An exposed isoleucine near the end of a helix was the landmark of this site, with a phenylalanine and a proline beside it and charged side chains farther across the surface. It belonged to the target, a 2,3-diphosphoglycerate-dependent phosphoglycerate mutase from the Parcubacteria group.

Target sequence: MSQLRLVLCRHTEVDLNAEHRYTGQIDVPLNSAGKEQAERLASELSKLKVSAIYSSDLIRAMQTASEIAIFHPLLSLITDQRLREVNLGQLNGMLKSEVKLKYPNQKFSTHNPDFDFSDVGGESRTAVIRRYTEFFNELTKNVGTSLDVQDNIVVVGHGTALRIFLESLGIACLLEQGNHQIILYSTKTN

Starting minibinder, 90 residues: MFFPDLSNVPGFSRADIIEYGASLLYRLMRAQGDPALVRAAVEEVSKILSRREARQLRRALRRALEVSAEEGRDLTYSERDAIVQEVLAE

A model of the two together, with the target as the first chain:
Amino acid sequence: MSQLRLVLCRHTEVDLNAEHRYTGQIDVPLNSAGKEQAERLASELSKLKVSAIYSSDLIRAMQTASEIAIFHPLLSLITDQRLREVNLGQLNGMLKSEVKLKYPNQKFSTHNPDFDFSDVGGESRTAVIRRYTEFFNELTKNVGTSLDVQDNIVVVGHGTALRIFLESLGIACLLEQGNHQIILYSTKTN
Amino acid sequence: MFFPDLSNVPGFSRADIIEYGASLLYRLMRAQGDPALVRAAVEEVSKILSRREARQLRRALRRALEVSAEEGRDLTYSERDAIVQEVLAE
Repeated sequence: MSQLRLVLCRHTEVDLNAEHRYTGQIDVPLNSAGKEQAERLASELSKLKVSAIYSSDLIRAMQTASEIAIFHPLLSLITDQRLREVNLGQLNGMLKSEVKLKYPNQKFSTHNPDFDFSDVGGESRTAVIRRYTEFFNELTKNVGTSLDVQDNIVVVGHGTALRIFLESLGIACLLEQGNHQIILYSTKTN
Repeated sequence: MFFPDLSNVPGFSRADIIEYGASLLYRLMRAQGDPALVRAAVEEVSKILSRREARQLRRALRRALEVSAEEGRDLTYSERDAIVQEVLAE
């Protein structure tokens, strides 16, 4: 029975975050504060035995993961687009205040448990859960029996998508920008 | 070690690529203390740089490591960035 010890991390700050804009899948790099945050996160994780590092293929996640990889130089950083942030469609890059004014009667909030951005060219909550679940089930199948109980797998992702995934498992999301949360993951047995 | 290819990132200049590469390589040297590992990583980063840019990268890295050694401490990100900007201005 395979079980993974996952160290889930949110990428660190980009300018759109500091500007209170929806970022989604816009491919923007870390800002100066984000680079410093990533250095601190890497130092915090340097004490863990890490056997693999995975990341979203969005550059802000890859940069955050590259800092973590400094303390694990024999590992390769592996990217996967299934770990991307929620696609917010036409809302990408908009000020959150502008969205509220432009769509006053719509529930376009990633905190809405029933969010569905397909009306603006984005993703539903169900689509995000599906791609995250497929990734982690595949990972568990491919590596889960070869790892020792102290082995950690680092996964750098995004705030909304990781929250949605954790909630789908019945796990409270404690992730803030630039920190981590450790969980034990296994596939359902039937 | 993995170095992201930032060449296609909107708003990211060639100077930004050099600064990020030098900063990451500085941190690799401070964390591992292994010059051969750092040399191999410099070669990897240099694949996306021109010869001039690669020389600027190496000069910035060397100067940051020299300042760190002279002061007997790890440099902050801001201090390393300032060194990179001085090298790029030469």

All structures and changes in binding here came from computation, not measurement. Each variant was built on the running best and compared with it, and edits always refer to the binder.

The first edit, Q32L, replaced a glutamine in helix 1 that hydrogen-bonded to the backbone of target I70 and leaned on target P73. With it present, the binder's hold was predicted to loosen. Leucine still met P73, but its side chain could not form the hydrogen bond, which probably explained the loss.

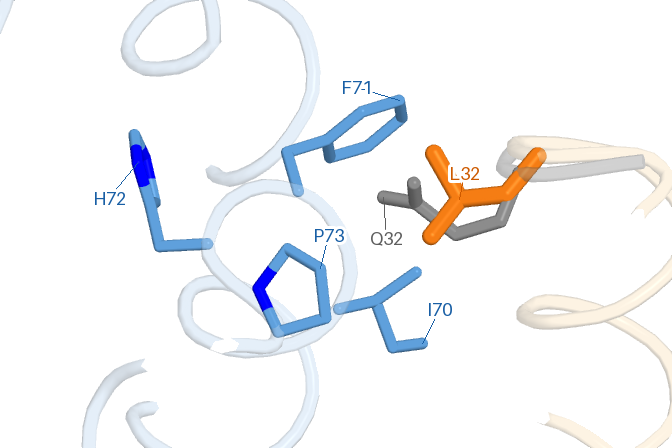
Q32L, with the old side chain gray, the new one orange, and target I70, F71, H72 and P73 blue. Each close-up shows one of several predicted models, with close polar atoms joined by dashes; the text goes by what most predictions agree on, which may be fewer bonds.

S78L changed a helix 4 serine that only grazed target E36. When it went in, predicted affinity held. The leucine found no lasting contact, so its extra nonpolar surface apparently went unused.

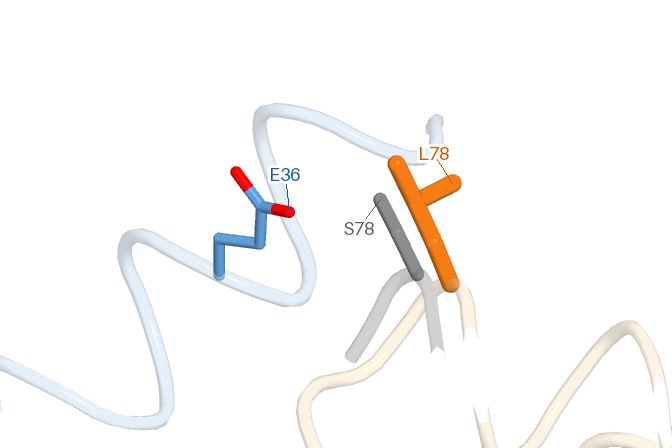
S78L beside target E36.

A31D altered a helix 1 alanine resting against target F71. Its computed effect on binding was a large reduction. The aspartate still met F71, while binder L28 lost contact with target I70. Pressing a charge against an aromatic ring likely cost it water without supplying a polar partner.

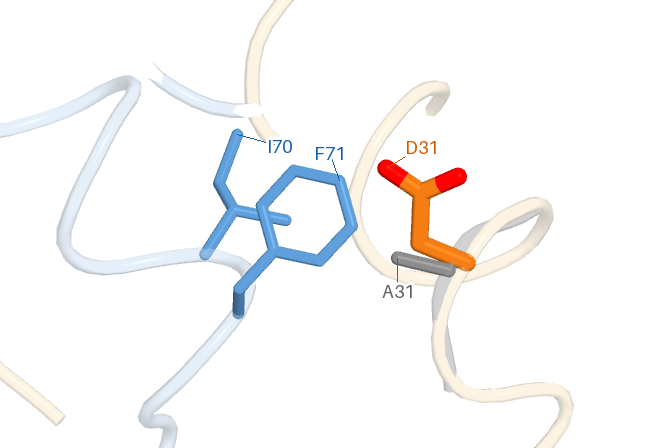
A31D with target I70 and F71.

Y20W enlarged a helix 1 aromatic that lay against target Q63. It was predicted to benefit binding and became the running best. Tryptophan kept Q63 and also reached target K35 and S66, suggesting that its broader ring better spanned the space between the target's helices.

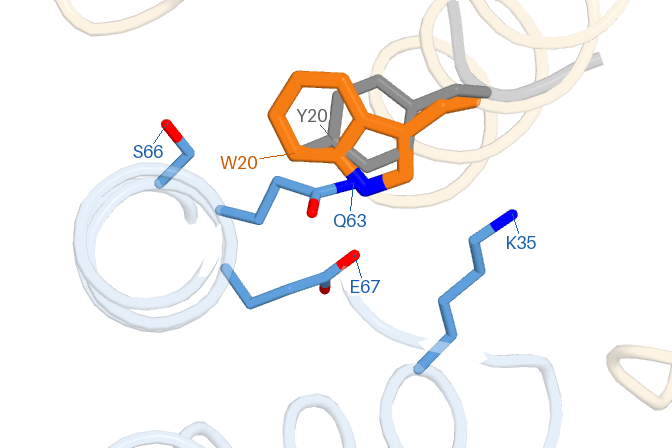
Y20W with target K35, Q63, S66 and E67.

R30L replaced a helix 1 arginine with no persistent target contact. Compared with the running best, this variant showed essentially no change in modelled affinity. Leucine found no partner either, as expected outside the interface.

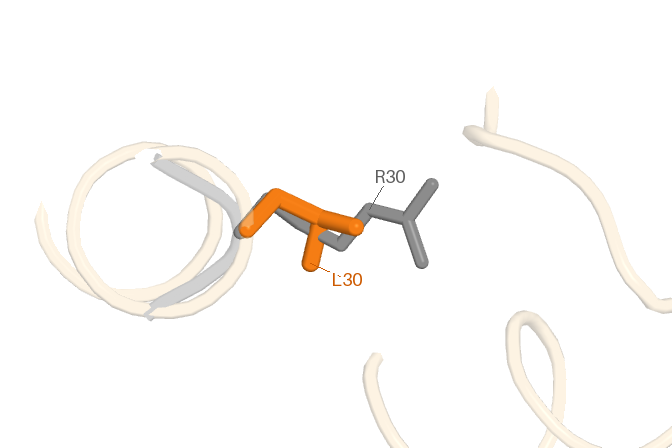
R30L, with no target residue near enough to draw.

M1I+F12L+Y77E combined edits in the binder's opening loop and helix 4. M1 had brushed target S76 and L77, and F12 had rested on target P29. Y77 had lain against target S32, K35 and E36, hydrogen-bonding to K35. With these edits present, the hold was predicted to weaken.

I1 grazed target I70 and P73, and L12 kept P29. E77 still touched K35 but brought negative charge near target E36 and E39. Binder F2 also lost target A69, and binder E19 lost its salt bridge to K35. Repulsion was a plausible cause, though no edit was isolated.

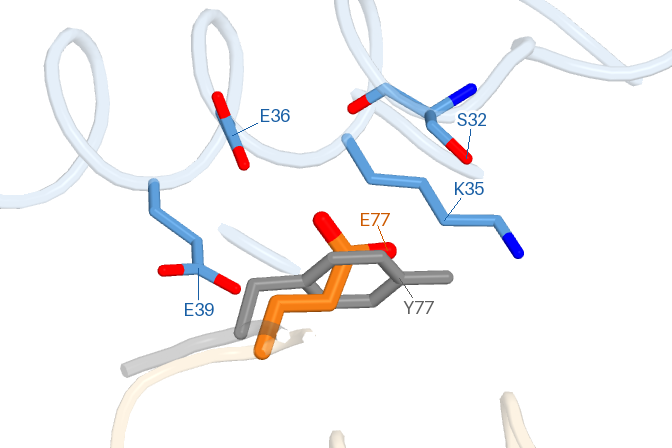
Y77E with target S32, K35, E36 and E39.

D5R+L28R+Q32L changed a loop aspartate with no stable contact, the leucine covering target I70, and the glutamine bonded to that residue's backbone. When these went in, computed affinity fell sharply. R5 skimmed target M62, while R28 and L32 both met target P73 and neither held I70. At target I59, binder F12 and W20 gained contact as binder L6 lost it. Releasing I70 may have mattered most, but the blame could not be divided.

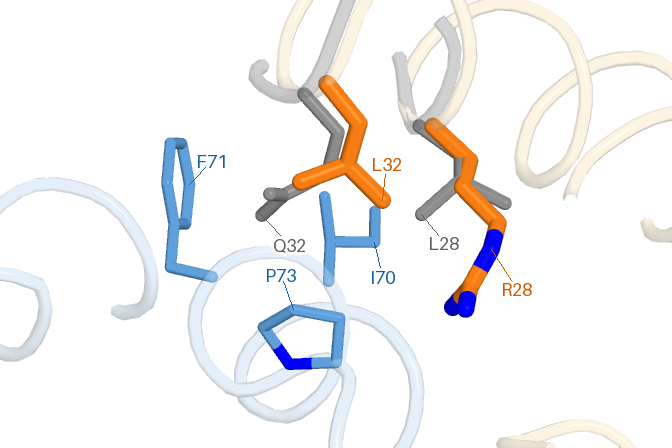
Q32L and L28R with target I70, F71 and P73.

R39E reversed a charge in binder helix 2, at a position with no regular target partner. Its predicted effect was neutral. The glutamate also stayed clear, presumably too distant for its charge to matter.

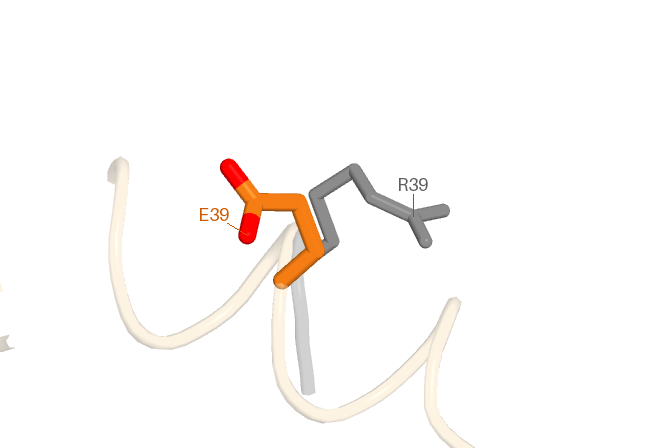
R39E, with no target residue close enough to show.

F2E replaced a loop phenylalanine that touched target A69 and made a backbone hydrogen bond to target S66. The prediction marked it as detrimental to binding. Glutamate lost those interactions and only brushed target S76 and L77, so the ring had probably helped seat the loop.

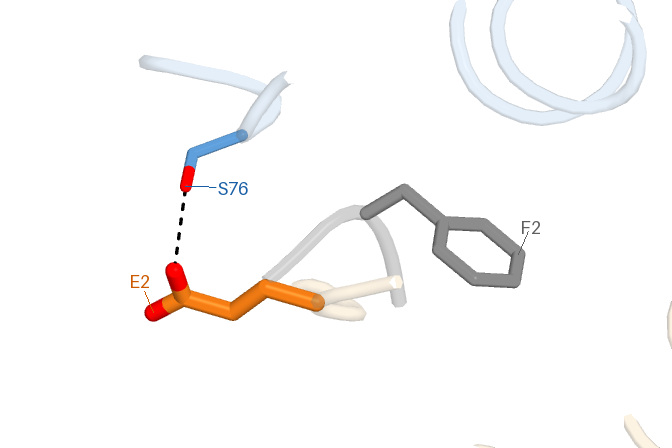
F2E near target S76, with the old binder laid onto the new pose.

E19F swapped out the helix 1 glutamate that formed a salt bridge with target K35. Against the running best, the variant showed a loss of predicted affinity. Phenylalanine scarcely reached the lysine, apparently adding bulk without replacing the charge pairing.

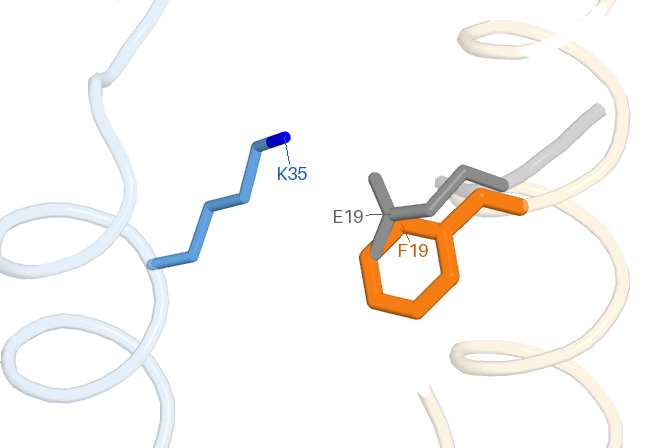
E19F beside target K35.

Q32L came up again, now alongside W20, with the glutamine still bonded to the backbone of target I70 and touching target P73. With the edit in place, the modelled grip slackened. Leucine again kept only P73, reinforcing the case for the hydrogen bond.

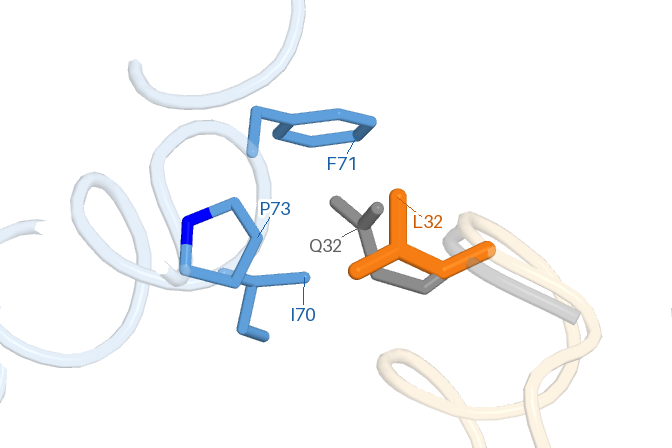
Q32L with target I70, F71 and P73.

A40E+A64L+Y77M changed alanines in helices 2 and 3 that lacked steady target contacts, plus the tyrosine lying on target S32, K35 and E36. When these entered the binder, predicted affinity rose, and all three were carried forward.

E40 and L64 stayed off the target. M77 kept the tyrosine's neighbours without its hydrogen bond to K35. Binder W20 gained a hydrogen bond to target E67, while binder E19 lost its salt bridge. Flexible methionine may have suited the hydrocarbon stretches of K35 and E36, but the other edits could have helped indirectly.

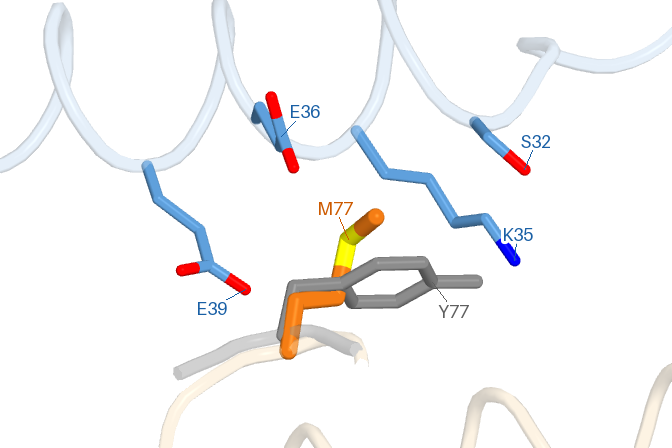
Y77M with target S32, K35, E36 and E39.

P10L replaced a loop proline in glancing contact with target D27. The computed effect on binding was a reduction. Leucine touched D27 just as lightly, so the contacts offered no explanation. Proline's rigidity may have helped shape the loop.

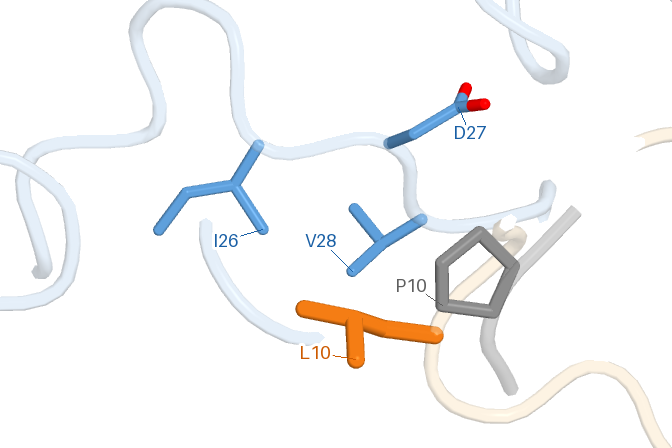
P10L with target I26, D27 and V28.

L24F changed a helix 1 leucine nestled against target S66, E67 and I70. It was predicted to be beneficial and joined the running best. Phenylalanine kept S66 and I70 but not E67. Binder P4 and L6 gained target Q63, and binder W20 reached target L30 while giving up S66 and its bond to E67. The ring may have helped by resettling the surrounding interface.

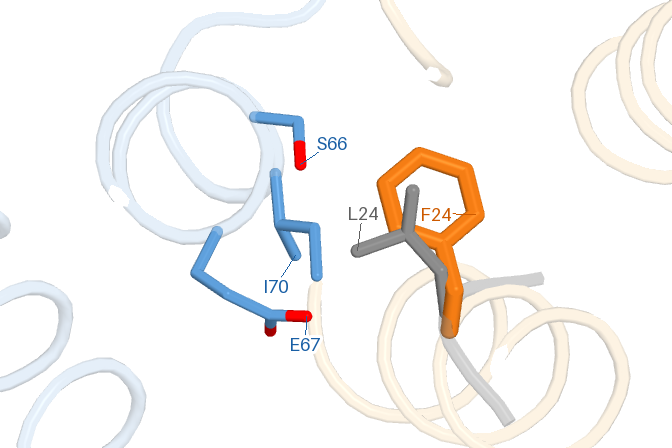
L24F with target S66, E67 and I70.

E19A trimmed a glutamate that by now only grazed target K35. Compared with the running best, the variant showed about the same computed affinity. Alanine also grazed K35, and binder R80 came near that like charge. With its salt bridge already gone, the glutamate probably had little left to contribute.

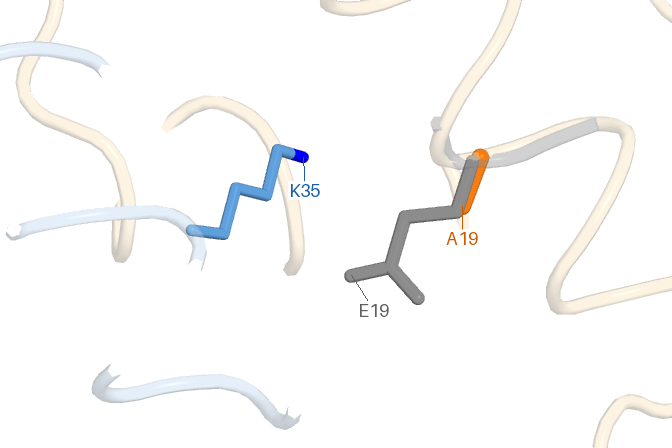
E19A beside target K35.

E19F+R27P+Q32Y made three edits along helix 1. E19 had skimmed target K35, and Q32 had held target I70 and P73. R27 had lain across target E39 and I70, forming salt bridges with E39 and E67. With these edits present, the hold was predicted to loosen drastically. No reliable bound arrangement emerged, so new contacts could not be read. Proline would remove the salt bridges and likely disrupt the helix, though it was not tested alone.

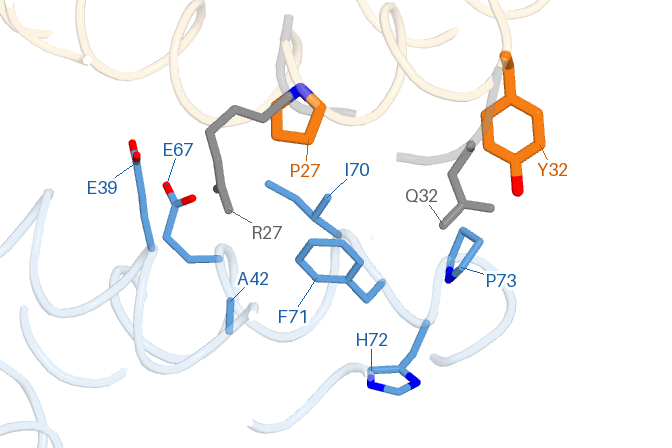
R27P and Q32Y laid onto the earlier design's pose, with target E39, E67, I70, F71 and P73.

F24Y added a hydroxyl to the ring sitting on target S66 and I70. When it went in, predicted affinity stayed level, and F24 was retained. Tyrosine kept only I70, while binder M1 gained backbone hydrogen bonds with target P73 and L75, and binder F2 with target S66. The gains and losses may have cancelled.

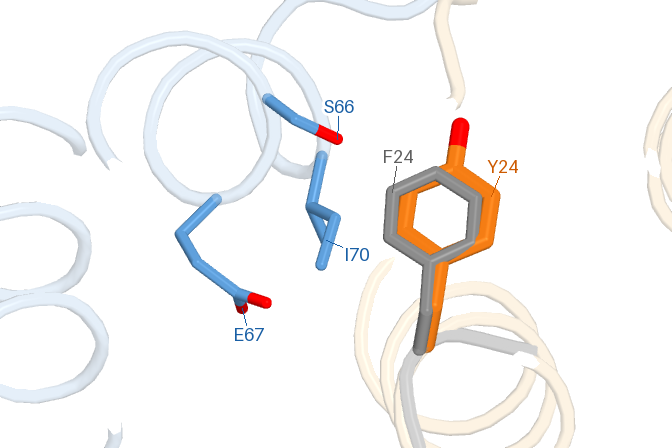
F24Y with target S66, E67 and I70.

The overall best carried Y20W+L24F+A40E+A64L+Y77M. It had a confidently modelled interface and was predicted to bind far better than the start.

Final sequence: MFFPDLSNVPGFSRADIIEWGASFLYRLMRAQGDPALVREAVEEVSKILSRREARQLRRALRRLLEVSAEEGRDLTMSERDAIVQEVLAE

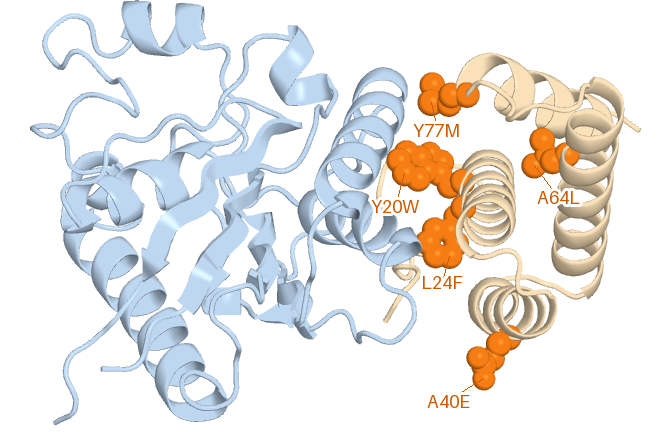
The final complex, with the target pale blue, the binder pale orange, and side chains that differ from the start as orange spheres.

For this target, the predictions favored an interface built around binder helix 1. That meant tryptophan at 20 against target L30, K35 and Q63, an aromatic at 24 and leucine at 28 over target I70, a small nonpolar residue at 31 against target F71, and glutamine at 32 to bond with the backbone of I70. Complementary charges lay alongside, with binder R27 meeting target E39 and E67, binder R80 meeting E39, and binder D81 meeting K35. Uncharged M77 fitted on helix 4, while the binder's nonpolar P4, L6, V9 and F12 covered the patch around target P29 and I59.

The predictions argued against acids at binder positions 2 and 31, leucine at 10 or 32, and phenylalanine at 19. Less directly, through combined edits, they also disfavored proline at 27, arginine at 28, and an acid at 77 beside the target's glutamates.